# Reading a minibinder's interface with a histidine kinase

The target, a histidine kinase from Desulfovibrionaceae or possibly one domain of it: MTHDARQRALFFLLGDHRLTPAEAAEALTVASTVLDKGLARLLEAADTANAPLCAETAHSLKGNLLNLGLPELAQTAQYATDTARQGRLDDVRAAGQTLALALSPLLPRH

The starting design, an 89-residue minibinder: MSDEVIRRLAEKAERVIRENPDIVSINQSVEAAKRVIEDEYPDLSDGRALRIAGRVLEHLLESEAGDVFGDTPEEMLRIKFRALLNVPD

Predicted complex (target, then binder):
């Protein structure tokens, strides 16, 4: 059975974090909001050529993705961080779009 | 464990977390606090060390030093730290 990012995050919160189902549901709601805002900020910062904000935001996304047990996506966020520090903002935007697509099951609107 | 001991352990945990930029996730912060506690109280069970870590990290979150947790959402931190308080010995 294939598990999307939301299902993987839920299993990680229940297992690794040892949360109850109610606590895990609450944590997913918080994470959904934070990821949505972080992705929007990353893409806006890339669009406005704000490389320091791109790096800061991508680094924050990495931490939040690790908290949800999504290490492959955290590596994409790390790539975005490194790429932003090199000033390669088109590549940061592409990484942010990749993250948004993969995280869609966790986001408030798909 | 007394409030004074919790406060002192929180100061140590804060220092470890601030001095280690590789600590970016909740579980990494929990392990840092747990190690600080186990170094000072080596006879604690794993569960008791985690319960004390929960109290230490809640204290840190509510203090002026709560920014040590970076951009991790405060509510997610509270959920995790409160859950630690229920870990059995």
């Amino acid at each position: 059975m294939t598990h999307d990012a939301r299902q993987r995050a839920l299993f990680f919160l229940l297992g690794d974090h040892r949360l109850t189902p109610a606590e895990a549901a609450e944590a997913l709601t918080v994470a959904s909001t934070v990821l949505d805002k972080g992705l929007a900020r990353l893409l806006e910062a890339a669009d406005t050529a704000n490389a320091p904000l791109c790096a800061e935001t991508a680094h924050s996304l990495k931490g939040n993705l690790l908290n949800l047990g999504l290490p492959e996506l955290a590596q994409t966020a790390q790539y975005a961080t490194d790429t932003a520090r090199q000033g390669r903002l088109d590549d940061v935007r592409a990484a942010g779009q990749t993250l948004a697509l993969a995280l869609s099951p966790l986001l408030p609107r798909h | 464990m007394s409030d004074e001991v919790i406060r002192r352990l929180a100061e140590k945990a804060e220092r470890v977390i601030r001095e280690n930029p590789d600590i970016v996730s909740i579980n990494q912060s929990v392990e840092a606090a747990k190690r600080v506690i186990e170094d000072e109280y080596p006879d604690l069970s794993d569960g008791r060390a985690l319960r004390i870590a929960g109290r230490v990290l809640e204290h840190l979150l509510e203090s002026e030093a709560g920014d040590v947790f970076g951009d991790t959402p405060e509510e997610m931190l509270r959920i995790k730290f409160r859950a630690l308080l229920n870990v059995p010995d």

The site is mostly helical. It includes the target's Asp16 and His17, a loop from Arg18 to Thr20, the acidic Glu23 and Glu26, the nonpolar Val30 and Val34, and a stretch around Ser60 and Asn67.

At the start, the binder's Ile26, Asn27, Asp71 and Lys80 hydrogen-bond to the target's Asn67, Asp16, Ser60 and His17, respectively. Binder Pro73 covers the valines, and Ile79 rests against target Leu19 and its neighbours.

Nothing here is measured: every structure and outcome is a computed prediction. Each trial changes the baseline, meaning the best design so far.

## Trial 1: Asn27Ser

May I ask whether Asn27Ser is bad news for binding?

Prediction: Yes, it is bad news.

Asn27, in the binder's second helix, hydrogen-bonds to target Asp16. Serine loses that bond and only grazes the target's His17 and Asn67, so it is probably too small to engage this patch. Binder Lys80 gains a hydrogen bond to His17, but the baseline stays.

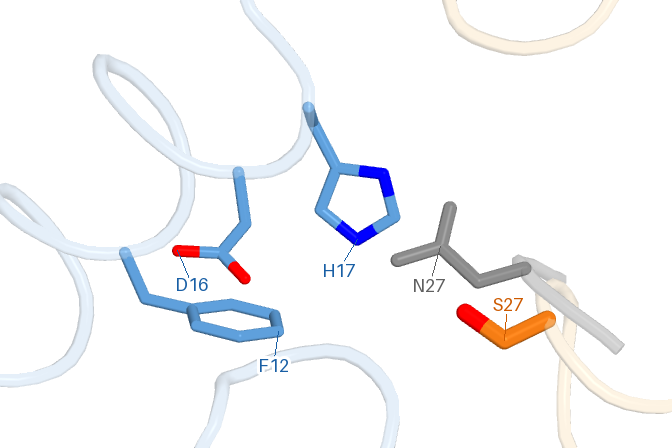
Asn27Ser, with the old side chain in gray, the new one in orange and the target's Phe12, Asp16 and His17 in blue. Only one of the repeated predictions is pictured each time, with dashes for its possible hydrogen bonds; some don't hold up in repeat predictions, and the text doesn't count them.

## Trial 2: Val68Ile and Leu77Tyr

Do Val68Ile and Leu77Tyr together make a better or a worse binder?

Prediction: A worse binder.

Neither original residue, in the binder's fourth and fifth helices respectively, touches the target steadily, and the variant has no reliable pose. Larger side chains might disturb the binder's own packing, but the contacts offer no explanation. The pair is dropped.

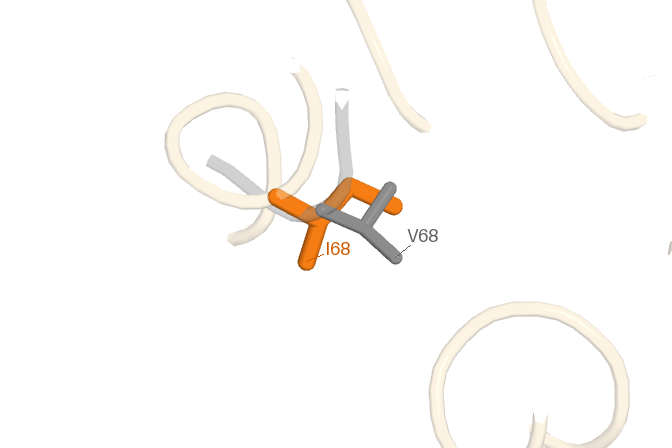
Val68Ile, with no target residue close enough to be drawn.

## Trial 3: Lys80Ala

For binding, is Lys80Ala an improvement or a regression from the baseline?

Prediction: An improvement.

Lys80, in the fifth helix, lies against target His17 and hydrogen-bonds to its backbone. Alanine hardly reaches His17, but binder Ile26 now packs against it. Removing a long, flexible, charged side chain may let this nonpolar contact form. Ala80 is carried forward.

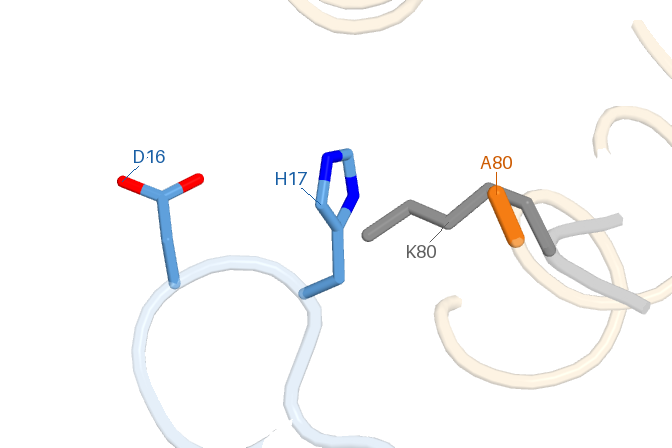
Lys80Ala beside the target's Asp16 and His17.

## Trial 4: Asp71Leu

Would Asp71Leu be expected to raise or lower binding?

Prediction: Lower it, most likely, and by a lot.

Asp71 sits in a binder loop against target Ser60, its hydrogen-bond partner in the starting design. With leucine, no dependable pose emerges. A hydrocarbon side chain cannot accept hydrogen bonds, and the loop may also need aspartate to hold its shape. Asp71 stays.

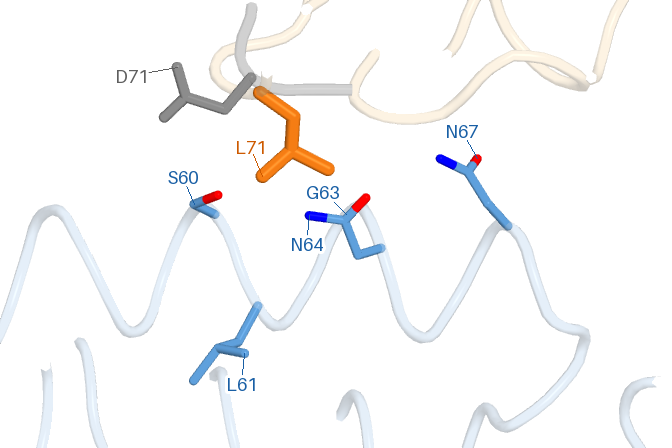
Asp71Leu, laid onto the earlier design's pose, near the target's Ser60, Asn64 and Asn67.

## Trial 5: Ile26Leu and Ala83Ile

How would Ile26Leu with Ala83Ile change the binder's engagement with the target?

Prediction: It weakens engagement greatly.

The binder adopts a different pose. Its residue 26, in the second helix, leaves the target's His17 and Asn67 for Glu26 and Val30. Residue 83, in the fifth helix, goes from brushing His17, Arg18 and Leu19 to lying against Ala31, Val34 and Asn64, with a backbone hydrogen bond to the last. Isoleucine may not fit where alanine did, though the two changes cannot be separated. Neither is kept.

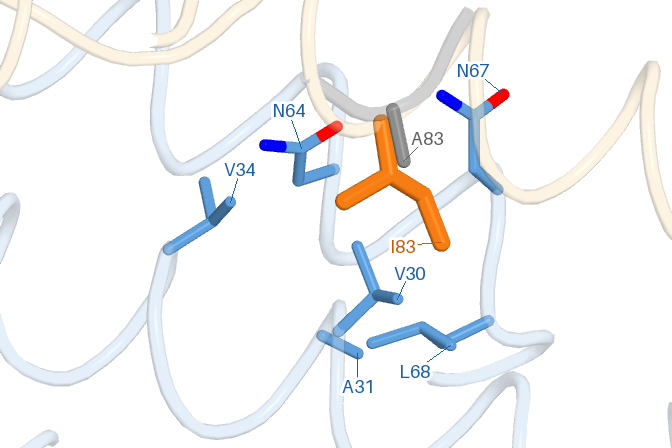
Ala83Ile, with the old binder laid onto the new pose, near the target's Ala31, Val34 and Asn64.

## Trial 6: Asn86Arg

I would like to ask whether Asn86Arg is bad news for binding.

Prediction: No, it is very good news.

Asn86, at the end of the fifth helix, has no lasting contact with the target. Arginine forms a salt bridge with target Glu23 and a hydrogen bond to the backbone of target Arg18. Its long reach and broad, positively charged tip plausibly let it serve both partners. Binder Glu75 also settles against target Glu26. Arg86 joins the baseline.

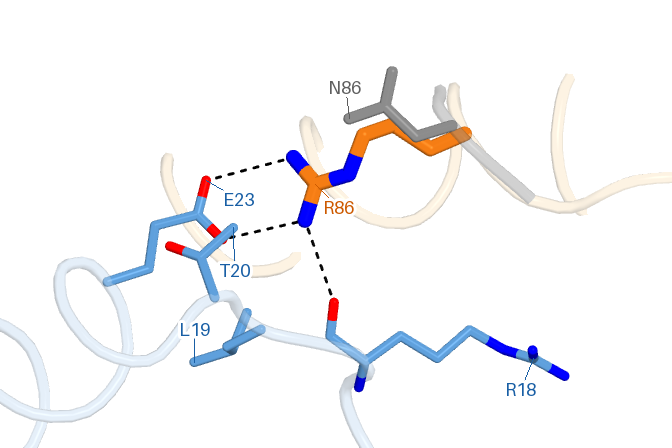
Asn86Arg beside the target's Arg18, Leu19, Thr20 and Glu23.

## Trial 7: Arg86Lys

Could you assess whether Arg86Lys gives a better or a worse binder?

Prediction: A worse binder.

Lysine keeps the positive charge, yet it only skims target Glu23, losing both the salt bridge and the bond to the backbone of Arg18. Charge alone appears insufficient: arginine's extra length and flat array of hydrogen-bond donors probably matter. Arg86 stays.

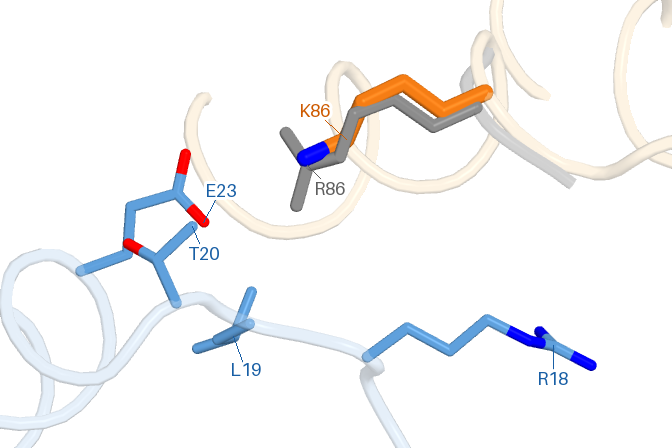
Arg86Lys near the target's Arg18 and Glu23.

## Trial 8: Glu75Pro and Arg86Ile

Is the variant with Glu75Pro and Arg86Ile an improvement or a regression?

Prediction: A large regression.

Glu75, early in the fifth helix, lies against target Glu26, which has the same charge. Proline removes that pairing and touches target Val30, while binder Met76 meets target Ala27. Ile86, however, has no steady partner. Losing arginine's polar links is a likely cost, and proline's own effect remains unknown. Both changes are dropped.

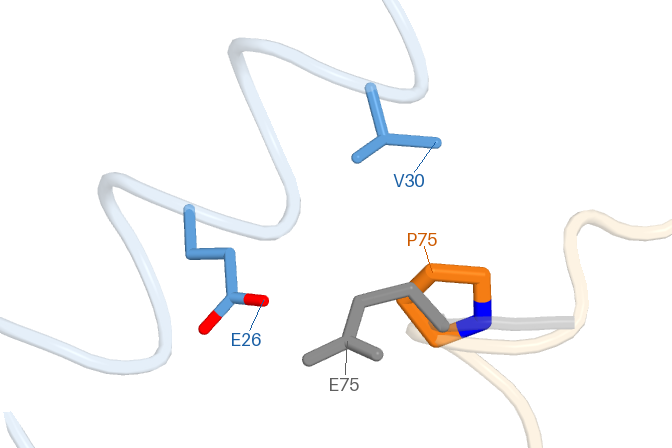
Glu75Pro beside the target's Glu26 and Val30.

## Trial 9: Glu62Asp

Relative to the baseline, would Glu62Asp raise or lower binding?

Prediction: Neither; binding would likely stay about the same.

Position 62, in the binder's third helix, makes no regular contact with the target in either form. Shortening a side chain there while keeping its charge seems to matter little. The baseline is unchanged.

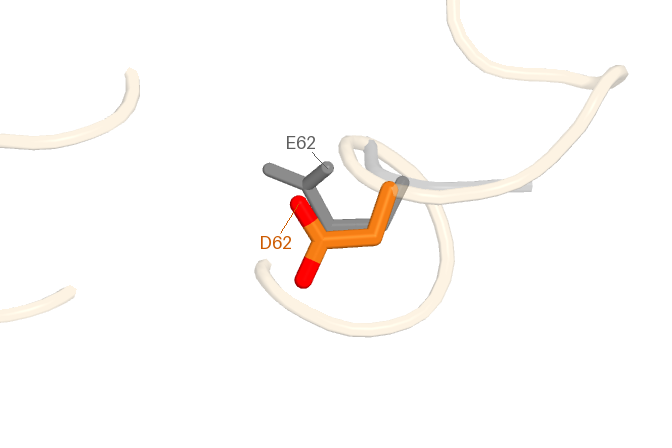
Glu62Asp, with no target residue near enough to show.

## Trial 10: Asp71Asn and Arg86Trp

What would Asp71Asn with Arg86Trp do to engagement with the target?

Prediction: It weakens engagement sharply.

In the baseline, Asp71 hydrogen-bonds to target Ser60, and Arg86 holds the target's Arg18 and Glu23. The variant finds no trustworthy pose. Asparagine keeps aspartate's size without its charge, and tryptophan is bulky and cannot form a salt bridge. Either could be responsible, and neither is kept.

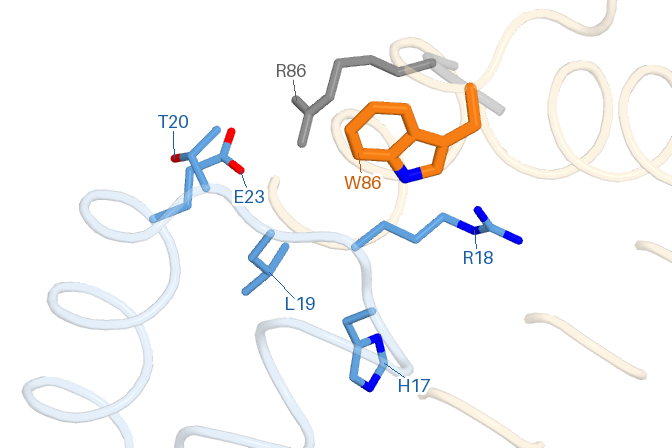
Arg86Trp, laid onto the earlier design's pose, near the target's Arg18, Thr20 and Glu23.

## Trial 11: Asn27Tyr

If you don't mind my asking, is Asn27Tyr bad news for binding?

Prediction: Yes, it is very bad news.

Tyrosine gives up the hydrogen bond to target Asp16 and makes only glancing contact with His17. Since the smaller serine also falls short, fit seems to matter here, and a large, rigid ring may be unable to settle into the space. The baseline stands.

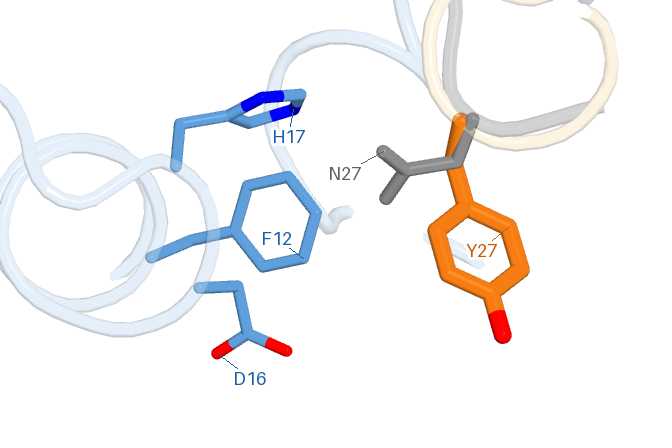
Asn27Tyr near the target's Phe12, Asp16 and His17.

## Trial 12: Arg86Lys and Val87Met

Do Arg86Lys and Val87Met turn this into a better or a worse binder?

Prediction: A worse binder.

Lys86 again loses arginine's links and merely brushes target Glu23. In the binder's tail, methionine rests on target Arg18 as valine does. The result resembles Arg86Lys alone, suggesting that methionine offers no real compensation. The pair is set aside.

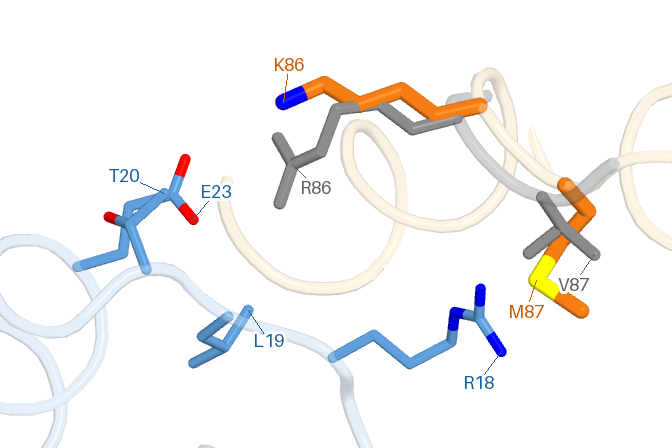
Arg86Lys and Val87Met beside the target's Arg18, Leu19, Thr20 and Glu23.

## Trial 13: Glu75Asp and Arg86Asp

In terms of binding, are Glu75Asp and Arg86Asp together an improvement or a regression?

Prediction: A severe regression.

Asp75 stops packing against target Glu26 but keeps its negative charge nearby. Asp86 has no stable contact, and it puts a short acid where arginine paired with target Glu23. Both features seem ill suited to this acidic surface, though their shares of the loss are unknown. Neither is retained.

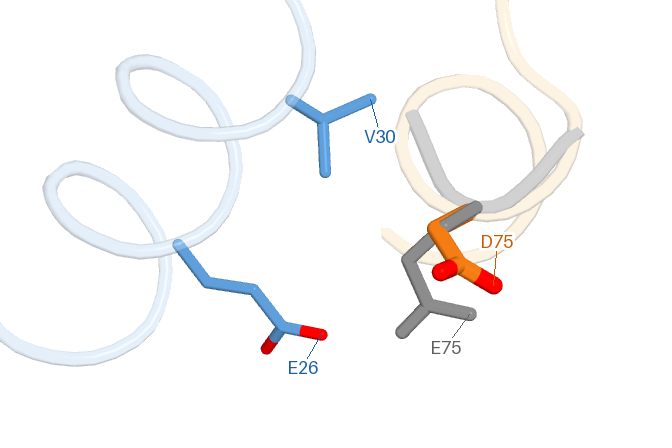
Glu75Asp near the target's Glu26 and Val30.

## Trial 14: Ser25Phe

Should we expect Ser25Phe to raise or lower binding?

Prediction: Lower it, most likely.

Ser25, in the loop before the second helix, touches target Leu66. Phenylalanine reaches Asn67 as well, and binder Met76 gains contact with target Val30. However, binder Val24 leaves the target's His59 and Gly63, and Asn27 loses its bond to Asp16. The ring appears to make room for itself at its neighbours' expense. Ser25 stays.

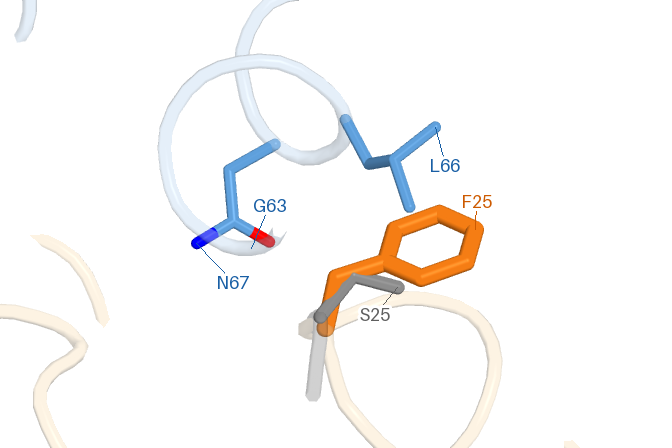
Ser25Phe beside the target's Gly63, Leu66 and Asn67.

## Trial 15: Ile26Leu and Glu75Asp

How would Ile26Leu and Glu75Asp alter engagement with the target?

Prediction: They weaken it.

Leu26 keeps the contact with target His17 and the backbone hydrogen bond to Asn67, but no longer packs against Asn67. Asp75 likewise loses its packing on target Glu26 while the like charges stay close. Binder Asn27 also lets go of Asp16. The fit looks looser, but neither change can be singled out, and both are dropped.

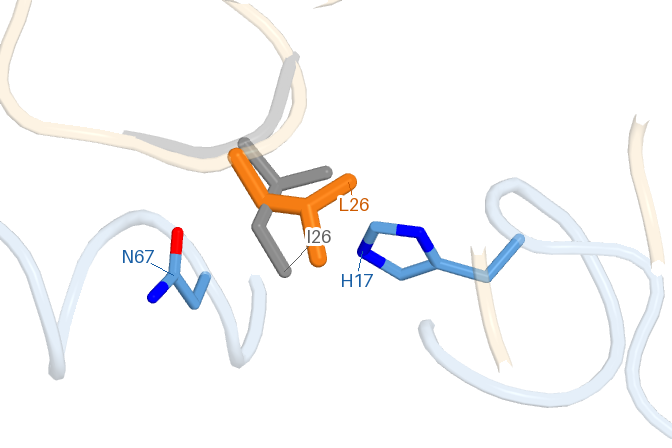
Ile26Leu near the target's His17 and Asn67.

## Trial 16: Glu64Pro

May I ask whether Glu64Pro is bad news for binding?

Prediction: No, it is neither good nor bad.

Neither side chain engages the target steadily from this binder loop. Proline restricts the backbone, which a loop can often tolerate better than the middle of a helix. The baseline keeps Glu64.

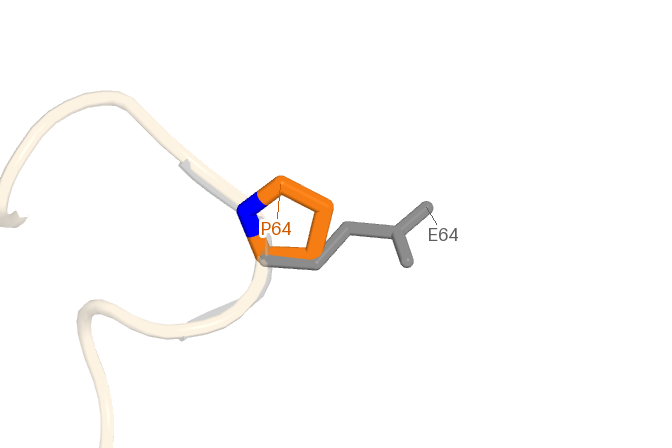
Glu64Pro, with no target residue close enough to appear.

## Trial 17: Asn27Leu and Val68Ile

Could I trouble you to judge whether Asn27Leu with Val68Ile makes a better or a worse binder?

Prediction: A better binder.

Leucine trades the hydrogen bond to target Asp16 for packing against Phe12, Asp16 and His17. A medium-sized nonpolar side chain may fill this patch as serine and tyrosine cannot. Binder Glu75 also parts from the like-charged target Glu26. Ile68, like valine, has no steady target contact, so leucine is the likelier contributor, but neither change is tested alone. Both are carried forward.

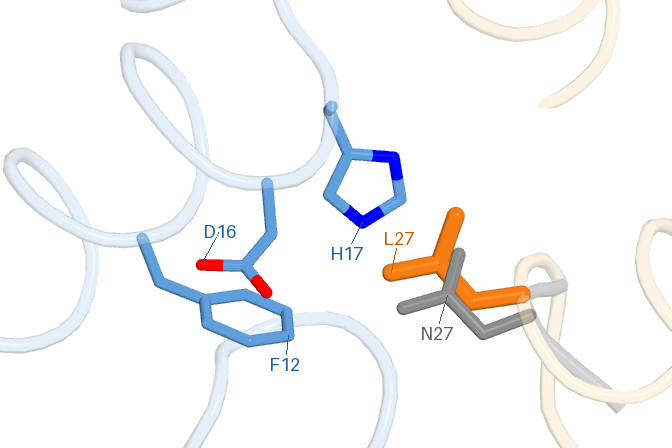
Asn27Leu beside the target's Phe12, Asp16 and His17.

## Trial 18: Glu62Asp

Is Glu62Asp an improvement or a regression from the current baseline?

Prediction: Neither; it performs on par.

Position 62 again has no consistent partner on the target. Elsewhere, binder Glu75 touches target Val30 and returns near the like-charged Glu26, with little net effect. The baseline stands.

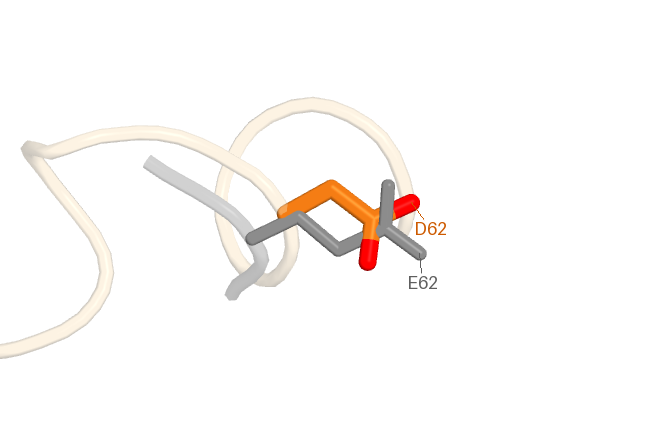
Glu62Asp, with no target residue in drawing range.

## What this target wants from a binder

The best design comes from trial 17 and carries Asn27Leu, Val68Ile, Lys80Ala and Asn86Arg. It is predicted to bind far better than the starting design, with a confidently modelled interface.

Its sequence: MSDEVIRRLAEKAERVIRENPDIVSILQSVEAAKRVIEDEYPDLSDGRALRIAGRVLEHLLESEAGDIFGDTPEEMLRIAFRALLRVPD

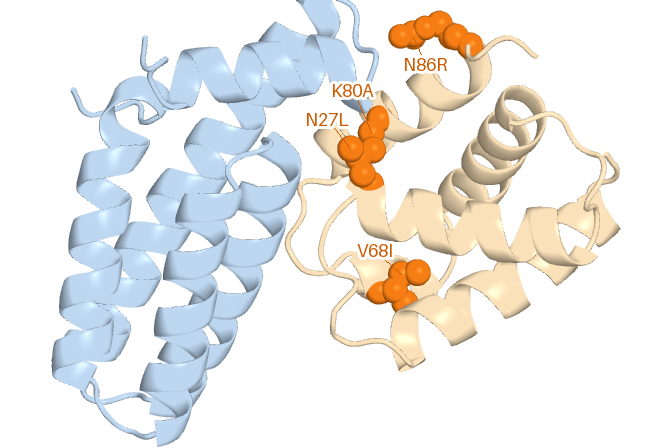
The final complex, with the target in pale blue, the binder in pale orange and the side chains that differ from the start as orange spheres.

The predictions favor arginine at binder position 86, linking the target's Glu23 and the backbone of Arg18. Around the target's Phe12 and His17, they favor well-fitted nonpolar side chains: isoleucine at 26, which also holds Asn67, and leucine at 27, with a small residue at 80. They also favor keeping aspartate at 71 against target Ser60.

Other binder residues complete the modelled interface, mostly without being tested. Val24 and Ser25 meet the target's His59, Gly63 and Leu66, while Thr72 and Met76 engage Asn67. Pro73 covers Val30 and Val34, Ile79 lies against Leu19, Glu23 and Glu26, and Val87 rests on Arg18.

The predictions argue against aromatic rings at binder positions 25 and 27, serine at 27, leucine at 71, and giving up Arg86, even for lysine. Variants carrying Leu26, Asp75 or Ile83 also fare worse, though always alongside another change. The changes tried at 62 and 64, away from the interface, make little predicted difference.